Scientist: The target is a transcription regulator from Staphylococcaceae: MISFGQMTRVEIEKYIAETREKMRKAEMMGIENEYRVLERQALIAECYLVDLSQIEKGKIYKVISNEDLFFKVDYLKGVFAWGFFIGGDHHEEAIPVSMLQLNKRKK

The starting binder is a nanobody, numbered sequentially along its chain: EVQLVESGGGVVQPGGSLRLSCAASGFTIGGYDMAWYRQAAGIERELIASISALGNTFYVDSVKGRFTISRDNSENTMYLQMNSLRAEDTGLYYCARRDLFSGLPLYWGQGTLVTVSS

Structure prediction before any mutation:
């Protein structure tokens, strides 16, 4: 397992780009397991590019996916947001913070 | 508490269509890596299609162009649209939720039987 916490932002960005290129190759080759492992690795690496201080406890965020899905953040633990999906049964679940669509307006 | 219930199986002629459903409870289906597996007699379960938490889909070659995996978060349900069915598609169809890190299918439904027979 790669330790993203020890990498610079530029190094993490390069890793993500290379990983996504490998994902495209795995998709073309029909290698589902490899594609999913790479998808997971990219998702986790992206968490280390997120400014965790911009995530507000109690706030609802759109989940980055092909679907309309929203998640209410209760607290953070490492690079995971703990909380629940809106419209669900309020079971506590955890998702990587890179799955939250954060507002990137002005600083 | 996590439960998956498949439905929509049945008997159909070659060239026919079926739509399988996988109703989920105890978790939000759109937040997870989900898959359909198929088991023919005397064979181990085989992956046929998957959809990741991000909505990215995969299909094995034998079903590409004929099957479509999808999900509806408002109904907390995953679907498998199966068109142009063939005799070799006969089997027990399972949905599964796969673990975020290991990729292992740790939660299964009980399966729904699809029989393609002339």
């Amino acid at each position: 397992m790669i330790s993203f916490g020890q990498m610079t932002r530029v190094e993490i960005e390069k890793y993500i780009a290379e990983t996504r290129e490998k994902m495209r190759k795995a998709e073309m080759m029909g290698i589902e397991n490899e594609y999913r492992v790479l998808e997971r690795q990219a998702l986790i690496a992206e968490c280390y590019l997120v400014d965790l201080s911009q995530i507000e406890k109690g706030k609802i965020y759109k989940v980055i996916s092909n679907e309309d899905l929203f998640f209410k953040v209760d607290y953070l633990k490492g690079v995971f947001a703990w909380g629940f999906f809106i419209g669900g049964d309020h079971h506590e679940e955890a998702i990587p913070v890179s799955m939250l669509q954060l507002n990137k307006r002005k600083k | 508490e996590v439960q998956l219930v498949e439905s929509g199986g049945g008997v159909v002629q070659p060239g026919g269509s079926l739509r399988l459903s996988c109703a989920a409870s105890g978790f939000t289906i759109g937040g997870y890596d989900m898959a359909w597996y198929r088991q023919a007699a005397g064979i181990e379960r085989e992956l046929i299609a998957s959809i990741s938490a991000l909505g990215n889909t995969f299909y094995v070659d034998s079903v590409k162009g004929r099957f479509t995996i999808s999900r509806d978060n408002s109904e907390n349900t995953m679907y498998l649209q199966m068109n142009s069915l063939r005799a070799e598609d006969t089997g027990l169809y399972y949905c599964a939720r796969r673990d975020l890190f290991s990729g292992l299918p740790l939660y299964w439904g009980q399966g729904t039987l699809v029989t393609v027979s002339s």

What does the site look like?

Colleague: Every structure and outcome here is a computed prediction, with no assay behind it. The binder's CDR2 meets a charged helical surface, where Ser50, Ser52 and Asn56 share hydrogen bonds to target Glu32, Tyr35, Arg36 and Glu39. Binder Phe58 lies alongside, and CDR3 Arg98 forms a salt bridge with target Glu32. CDR1 reaches target Phe85 and Glu93, while CDR3 also meets target Arg40 and Phe80.

Scientist: What does A53V do in CDR2?

Colleague: It comes out about level in the prediction, so the starting design remains the incumbent. Alanine only grazes target Met99 and valine rests against it, but that contact brings no clear advantage.

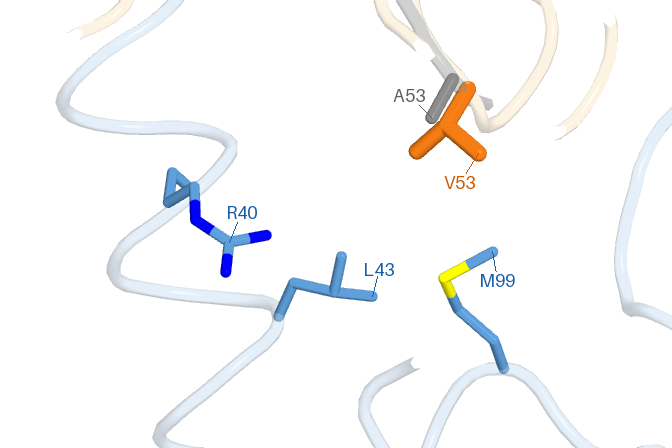
A53V near target Arg40, Leu43 and Met99, with the old side chain gray, the new one orange and target residues blue. Only one of the repeated predictions is pictured each time, with dashes for its possible hydrogen bonds; the text follows the consensus of the predictions, so the two can differ.

Scientist: And A53I together with L54V?

Colleague: That candidate comes out ahead and becomes the incumbent. Ile53 packs against target Met99, while Val54 keeps target Leu43 but leaves target Glu39, against which binder Asn56 now settles. Hydrocarbon beside methionine and an amide beside glutamate seem better matches, though neither change is isolated here.

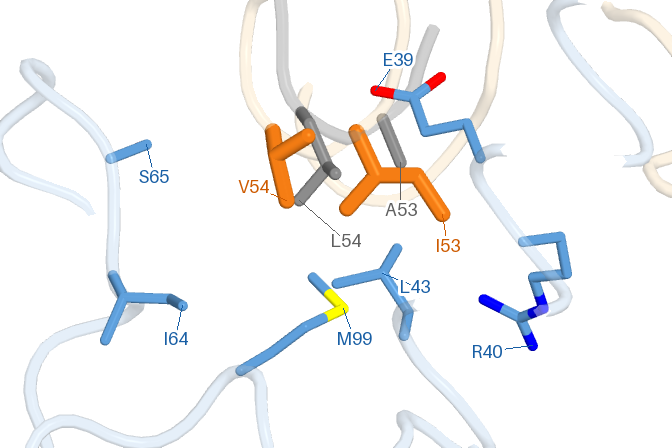
A53I and L54V beside target Glu39, Leu43 and Met99.

Scientist: How about S50L with N56D, both in CDR2?

Colleague: The prediction puts it behind the incumbent. The hydrogen bonds from these positions to target Glu32, Arg36 and Glu39 disappear, and the binder docks differently, with Leu50 on target Phe80 and Asp56 bonded to target Tyr48. Leucine has no hydroxyl and aspartate would face a glutamate, so either could disfavor the original arrangement.

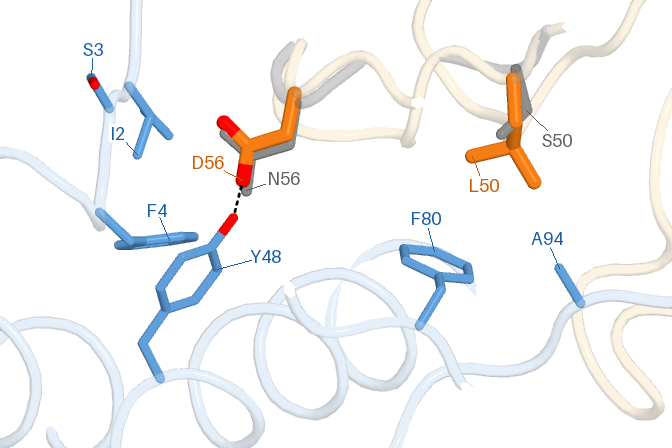
S50L and N56D near target Tyr48 and Phe80, with the old binder laid onto the new pose.

Scientist: What happens with T28N in CDR1, plus N56S?

Colleague: It comes out behind. Asn28 stays on target Phe85 and adds a backbone hydrogen bond with target Glu93. Ser56 bonds to target Arg36 but lacks asparagine's contacts with target Glu39, a loss that may outweigh the additions.

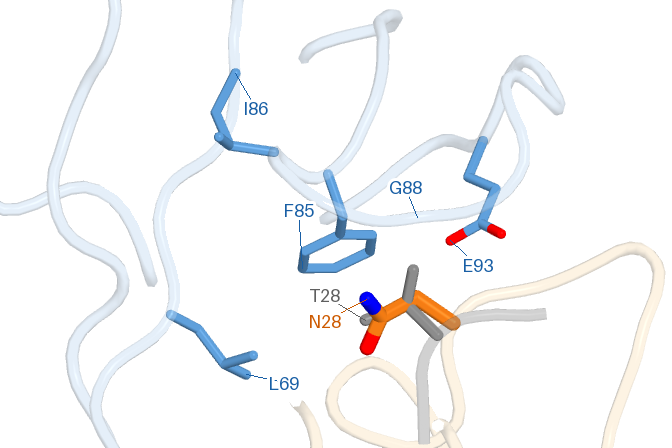
T28N beside target Phe85 and Glu93.

Scientist: Suppose CDR2 takes T57I and F58D.

Colleague: Then it falls behind in the prediction. Position 57 hardly meets the target with either side chain. Phe58, however, covers target Gly30, Ile31, Glu32 and Tyr35, whereas Asp58 keeps only the glutamate, bringing negative charges together. The pose shifts, and lost packing plus repulsion is a plausible explanation.

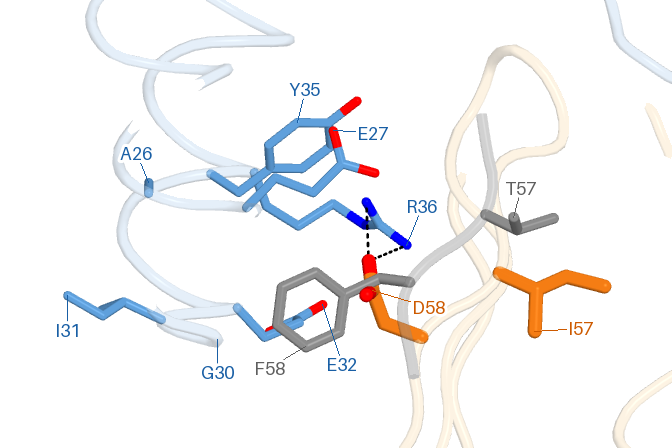
T57I and F58D near target Gly30, Ile31, Glu32 and Tyr35.

Scientist: What about F58N alone?

Colleague: That comes out far behind. Asn58 retains only target Glu32 from the ring's partners, and binder Ser50 loses its backbone hydrogen bond with target Arg36. Because asparagine is neutral, losing the broad aromatic surface appears costly even without adding a charge.

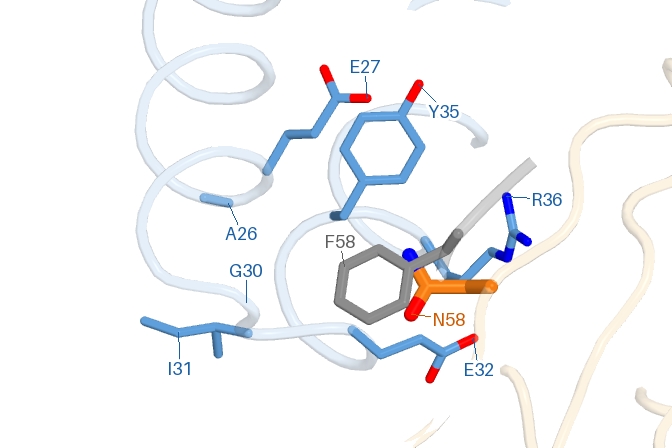
F58N beside target Gly30, Ile31, Glu32 and Tyr35.

Scientist: How does T28V with N56R fare?

Colleague: It lands far behind the incumbent. Val28 touches target Phe85 and Gly87. Arg56 leaves target Arg36 and Glu39 for a salt bridge with target Glu27 and a hydrogen bond to target Tyr35, while binder Ser50 also loses its bonds to target Arg36. The new salt bridge apparently cannot replace that network.

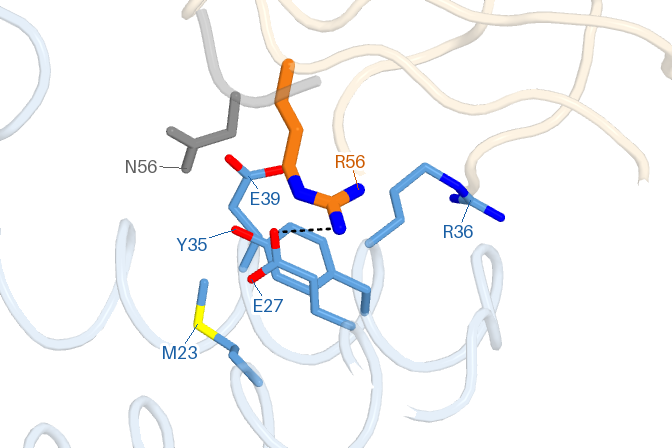
N56R among target Glu27, Tyr35, Arg36 and Glu39.

Scientist: And Y32R in CDR1, paired with F58Y?

Colleague: The pair comes out behind. Binder Arg32 forms a salt bridge with target Glu93, replacing tyrosine's hydrogen bond and packing. Tyr58 bonds to the backbone of target Gly30 but no longer lies against target Ile31 or Tyr35. Both changes trade packing for a polar contact, and either might be responsible.

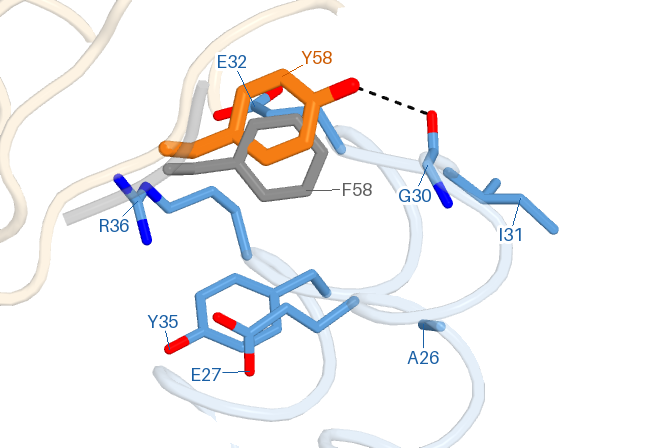
F58Y near target Gly30, Ile31, Glu32 and Tyr35.

Scientist: What does S52K do in CDR2?

Colleague: In the prediction, it comes out behind. Serine's hydrogen bond to target Glu39 gives way to a salt bridge with target Glu32 and packing against target Tyr35. Binder Ser50 loses target Arg36, and binder Val54 loses target Leu43. The long lysine seems to unsettle its neighbors.

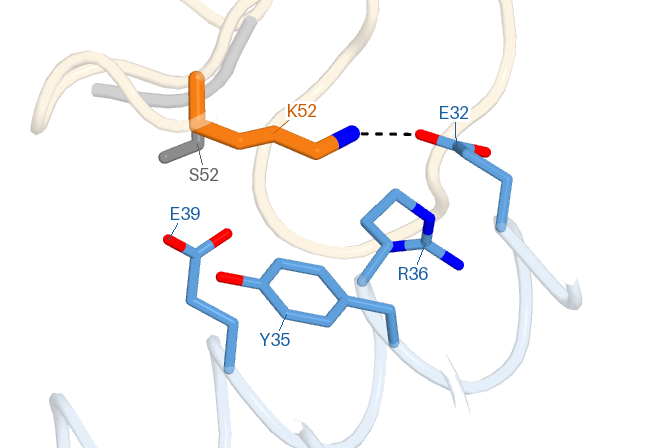
S52K among target Glu32, Tyr35, Arg36 and Glu39.

Scientist: What if S50N accompanies F58Y?

Colleague: That candidate trails the incumbent. Asn50 merely brushes target Glu32, where serine bonds to both target Glu32 and Arg36. Tyr58 again gains a bond to target Gly30 while covering less of the surface. A small hydroxyl may fit between the charged side chains better than an amide, but the two changes aren't separated.

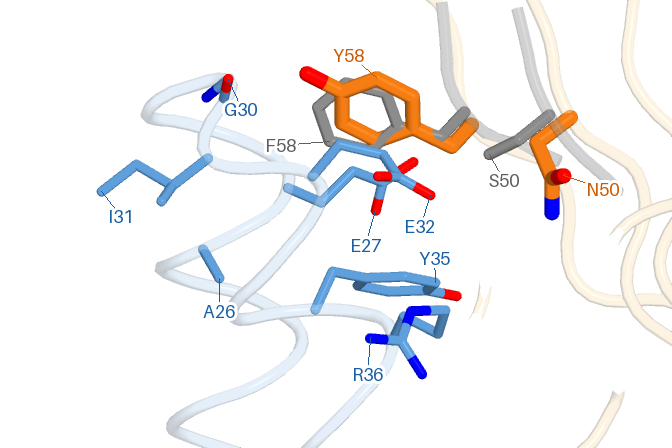
S50N and F58Y near target Gly30, Glu32 and Arg36.

Scientist: How about I53S?

Colleague: It comes out behind. Isoleucine packs against target Met99, whereas serine scarcely reaches that residue or target Leu43. This single change suggests that a larger nonpolar side chain suits the hydrophobic patch.

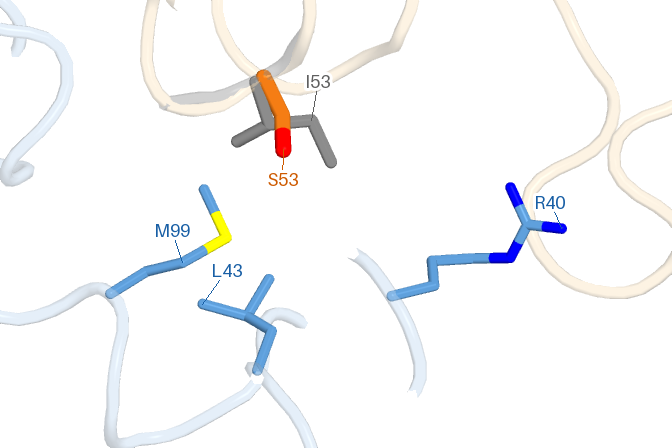
I53S beside target Leu43 and Met99.

Scientist: And S52N, with L100V in CDR3?

Colleague: The prediction places it behind. Asn52 preserves the bond to target Glu39 and leans on target Arg36. Val100 makes a backbone hydrogen bond with target Arg40, which leucine only skims in the incumbent. Those contacts don't explain the result, though packing lost elsewhere, against target Glu93 and Leu43, might.

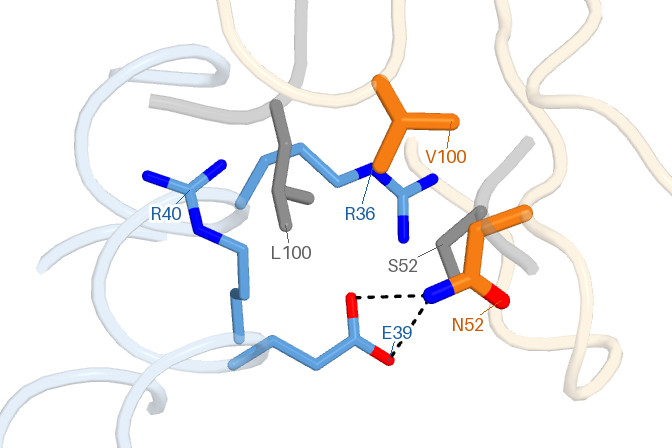
S52N and L100V near target Arg36, Glu39 and Arg40.

Scientist: What comes of G31Y in CDR1, plus N56T?

Colleague: It comes out far behind in the prediction. Tyr31 rests on target Phe85, which glycine hardly reaches, but Thr56 exchanges target Arg36 and Glu39 for target Tyr35. Binder Ser50 also loses its backbone bond with target Arg36. Disruption of the CDR2 network is a plausible cause, although tyrosine's bulk could contribute.

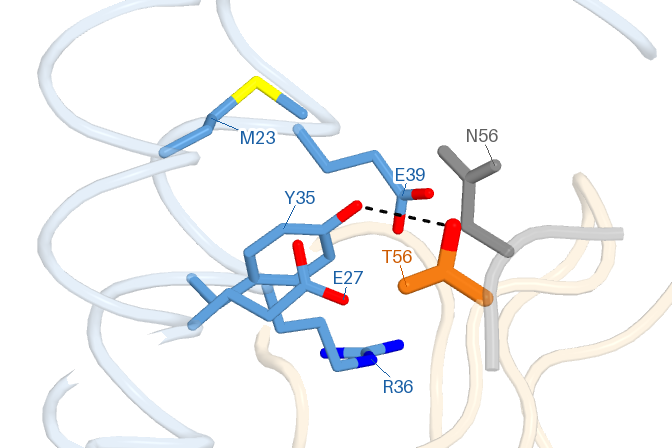
N56T beside target Tyr35, Arg36 and Glu39.

Scientist: What about T28I alone?

Colleague: It comes out ahead, and the new incumbent carries it along with A53I and L54V. Threonine packs against target Phe85, while isoleucine also reaches target Leu69 and Gly88. Binder Leu100 gains contact with target Glu93 too. A larger side chain without the hydroxyl probably suits these mostly nonpolar loop residues.

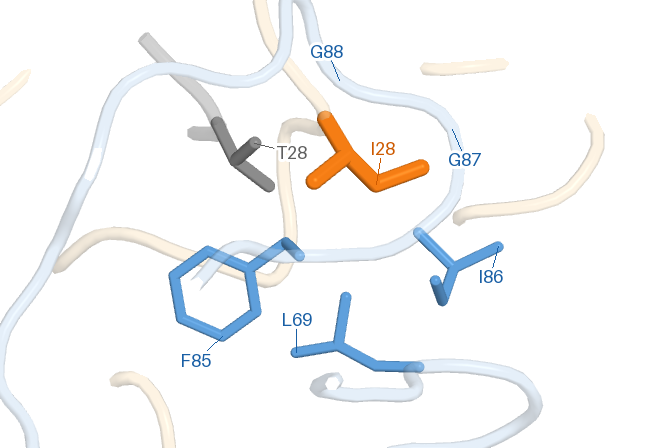
T28I among target Leu69, Phe85 and Gly88.

Scientist: How do G31E and S50T fare together?

Colleague: They fall far behind that incumbent. Glu31 presses against target Leu69 and Phe85, which glycine only grazes, while binder Ile28 loses both. It also puts negative charge near target Asp89. Thr50 still bonds to target Glu32 and Arg36 but lacks serine's backbone bond. Displacement, repulsion and the altered bonding could all contribute.

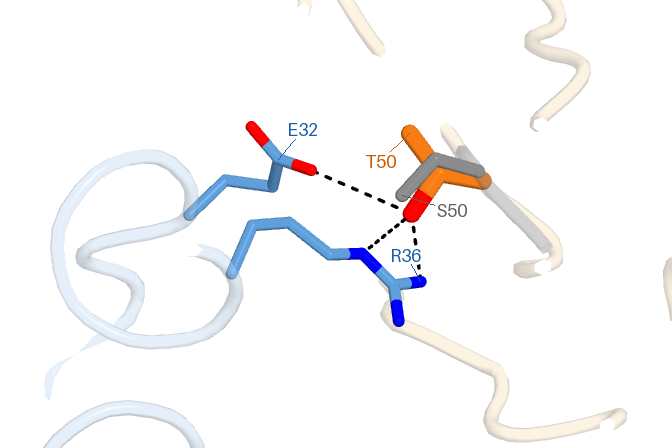
S50T beside target Glu32 and Arg36.

Scientist: And G26R in CDR1, with L100W?

Colleague: This candidate comes out ahead in the prediction, so both changes are kept. Position 26 makes only glancing contact with target Asp89 before and after. Trp100 trades leucine's contact with target Glu93 for packing across target Arg40, Leu43, Pro96 and Met99. Binder Phe101 gains a backbone bond with target Arg40 and contact with target Phe80. The broad indole ring is the likelier contributor, but no candidate isolates it.

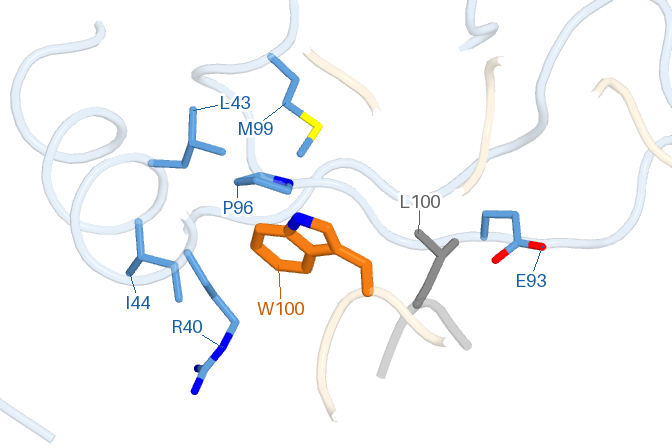
L100W among target Arg40, Leu43, Pro96 and Met99.

Scientist: Which design is best overall?

Colleague: The one carrying G26R, T28I, A53I, L54V and L100W. It comes out far ahead of the start, with a confidently predicted interface, and its sequence is: EVQLVESGGGVVQPGGSLRLSCAASRFIIGGYDMAWYRQAAGIERELIASISIVGNTFYVDSVKGRFTISRDNSENTMYLQMNSLRAEDTGLYYCARRDWFSGLPLYWGQGTLVTVSS

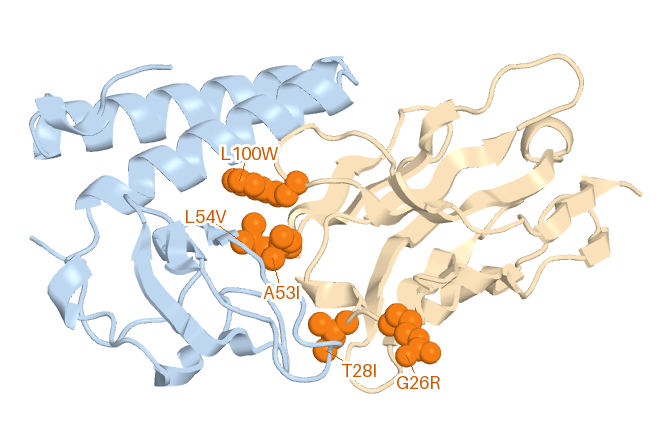
The whole final complex, with the target pale blue, the binder pale orange and side chains that differ from the start as orange spheres.

Scientist: So what does this target want from a binder?

Colleague: The predictions favor a compact polar core in CDR2: Ser50 for target Glu32 and Arg36, Ser52 for target Glu39, and Asn56 for target Arg36 and Glu39. Beside it, they favor binder Phe58 spread over target Gly30, Ile31, Glu32 and Tyr35. The best design also retains binder Tyr32 against target Glu93 and the salt bridge from binder Arg98.

Around that core, they favor hydrophobic coverage. Isoleucine at binder position 28 suits target Leu69 and Phe85, and isoleucine at 53 suits target Met99. Binder Val54 and Trp100 cover the patch around target Leu43, though their support comes only from paired changes.

They disfavor replacing the core's serines or asparagine, putting small polar residues at binder positions 53 or 58, and probably placing acids near target acids. Enlarging binder Gly31 is suspect too, although it never changes alone. In these predictions, an added salt bridge or hydrogen bond tends not to repay the existing contacts it displaces.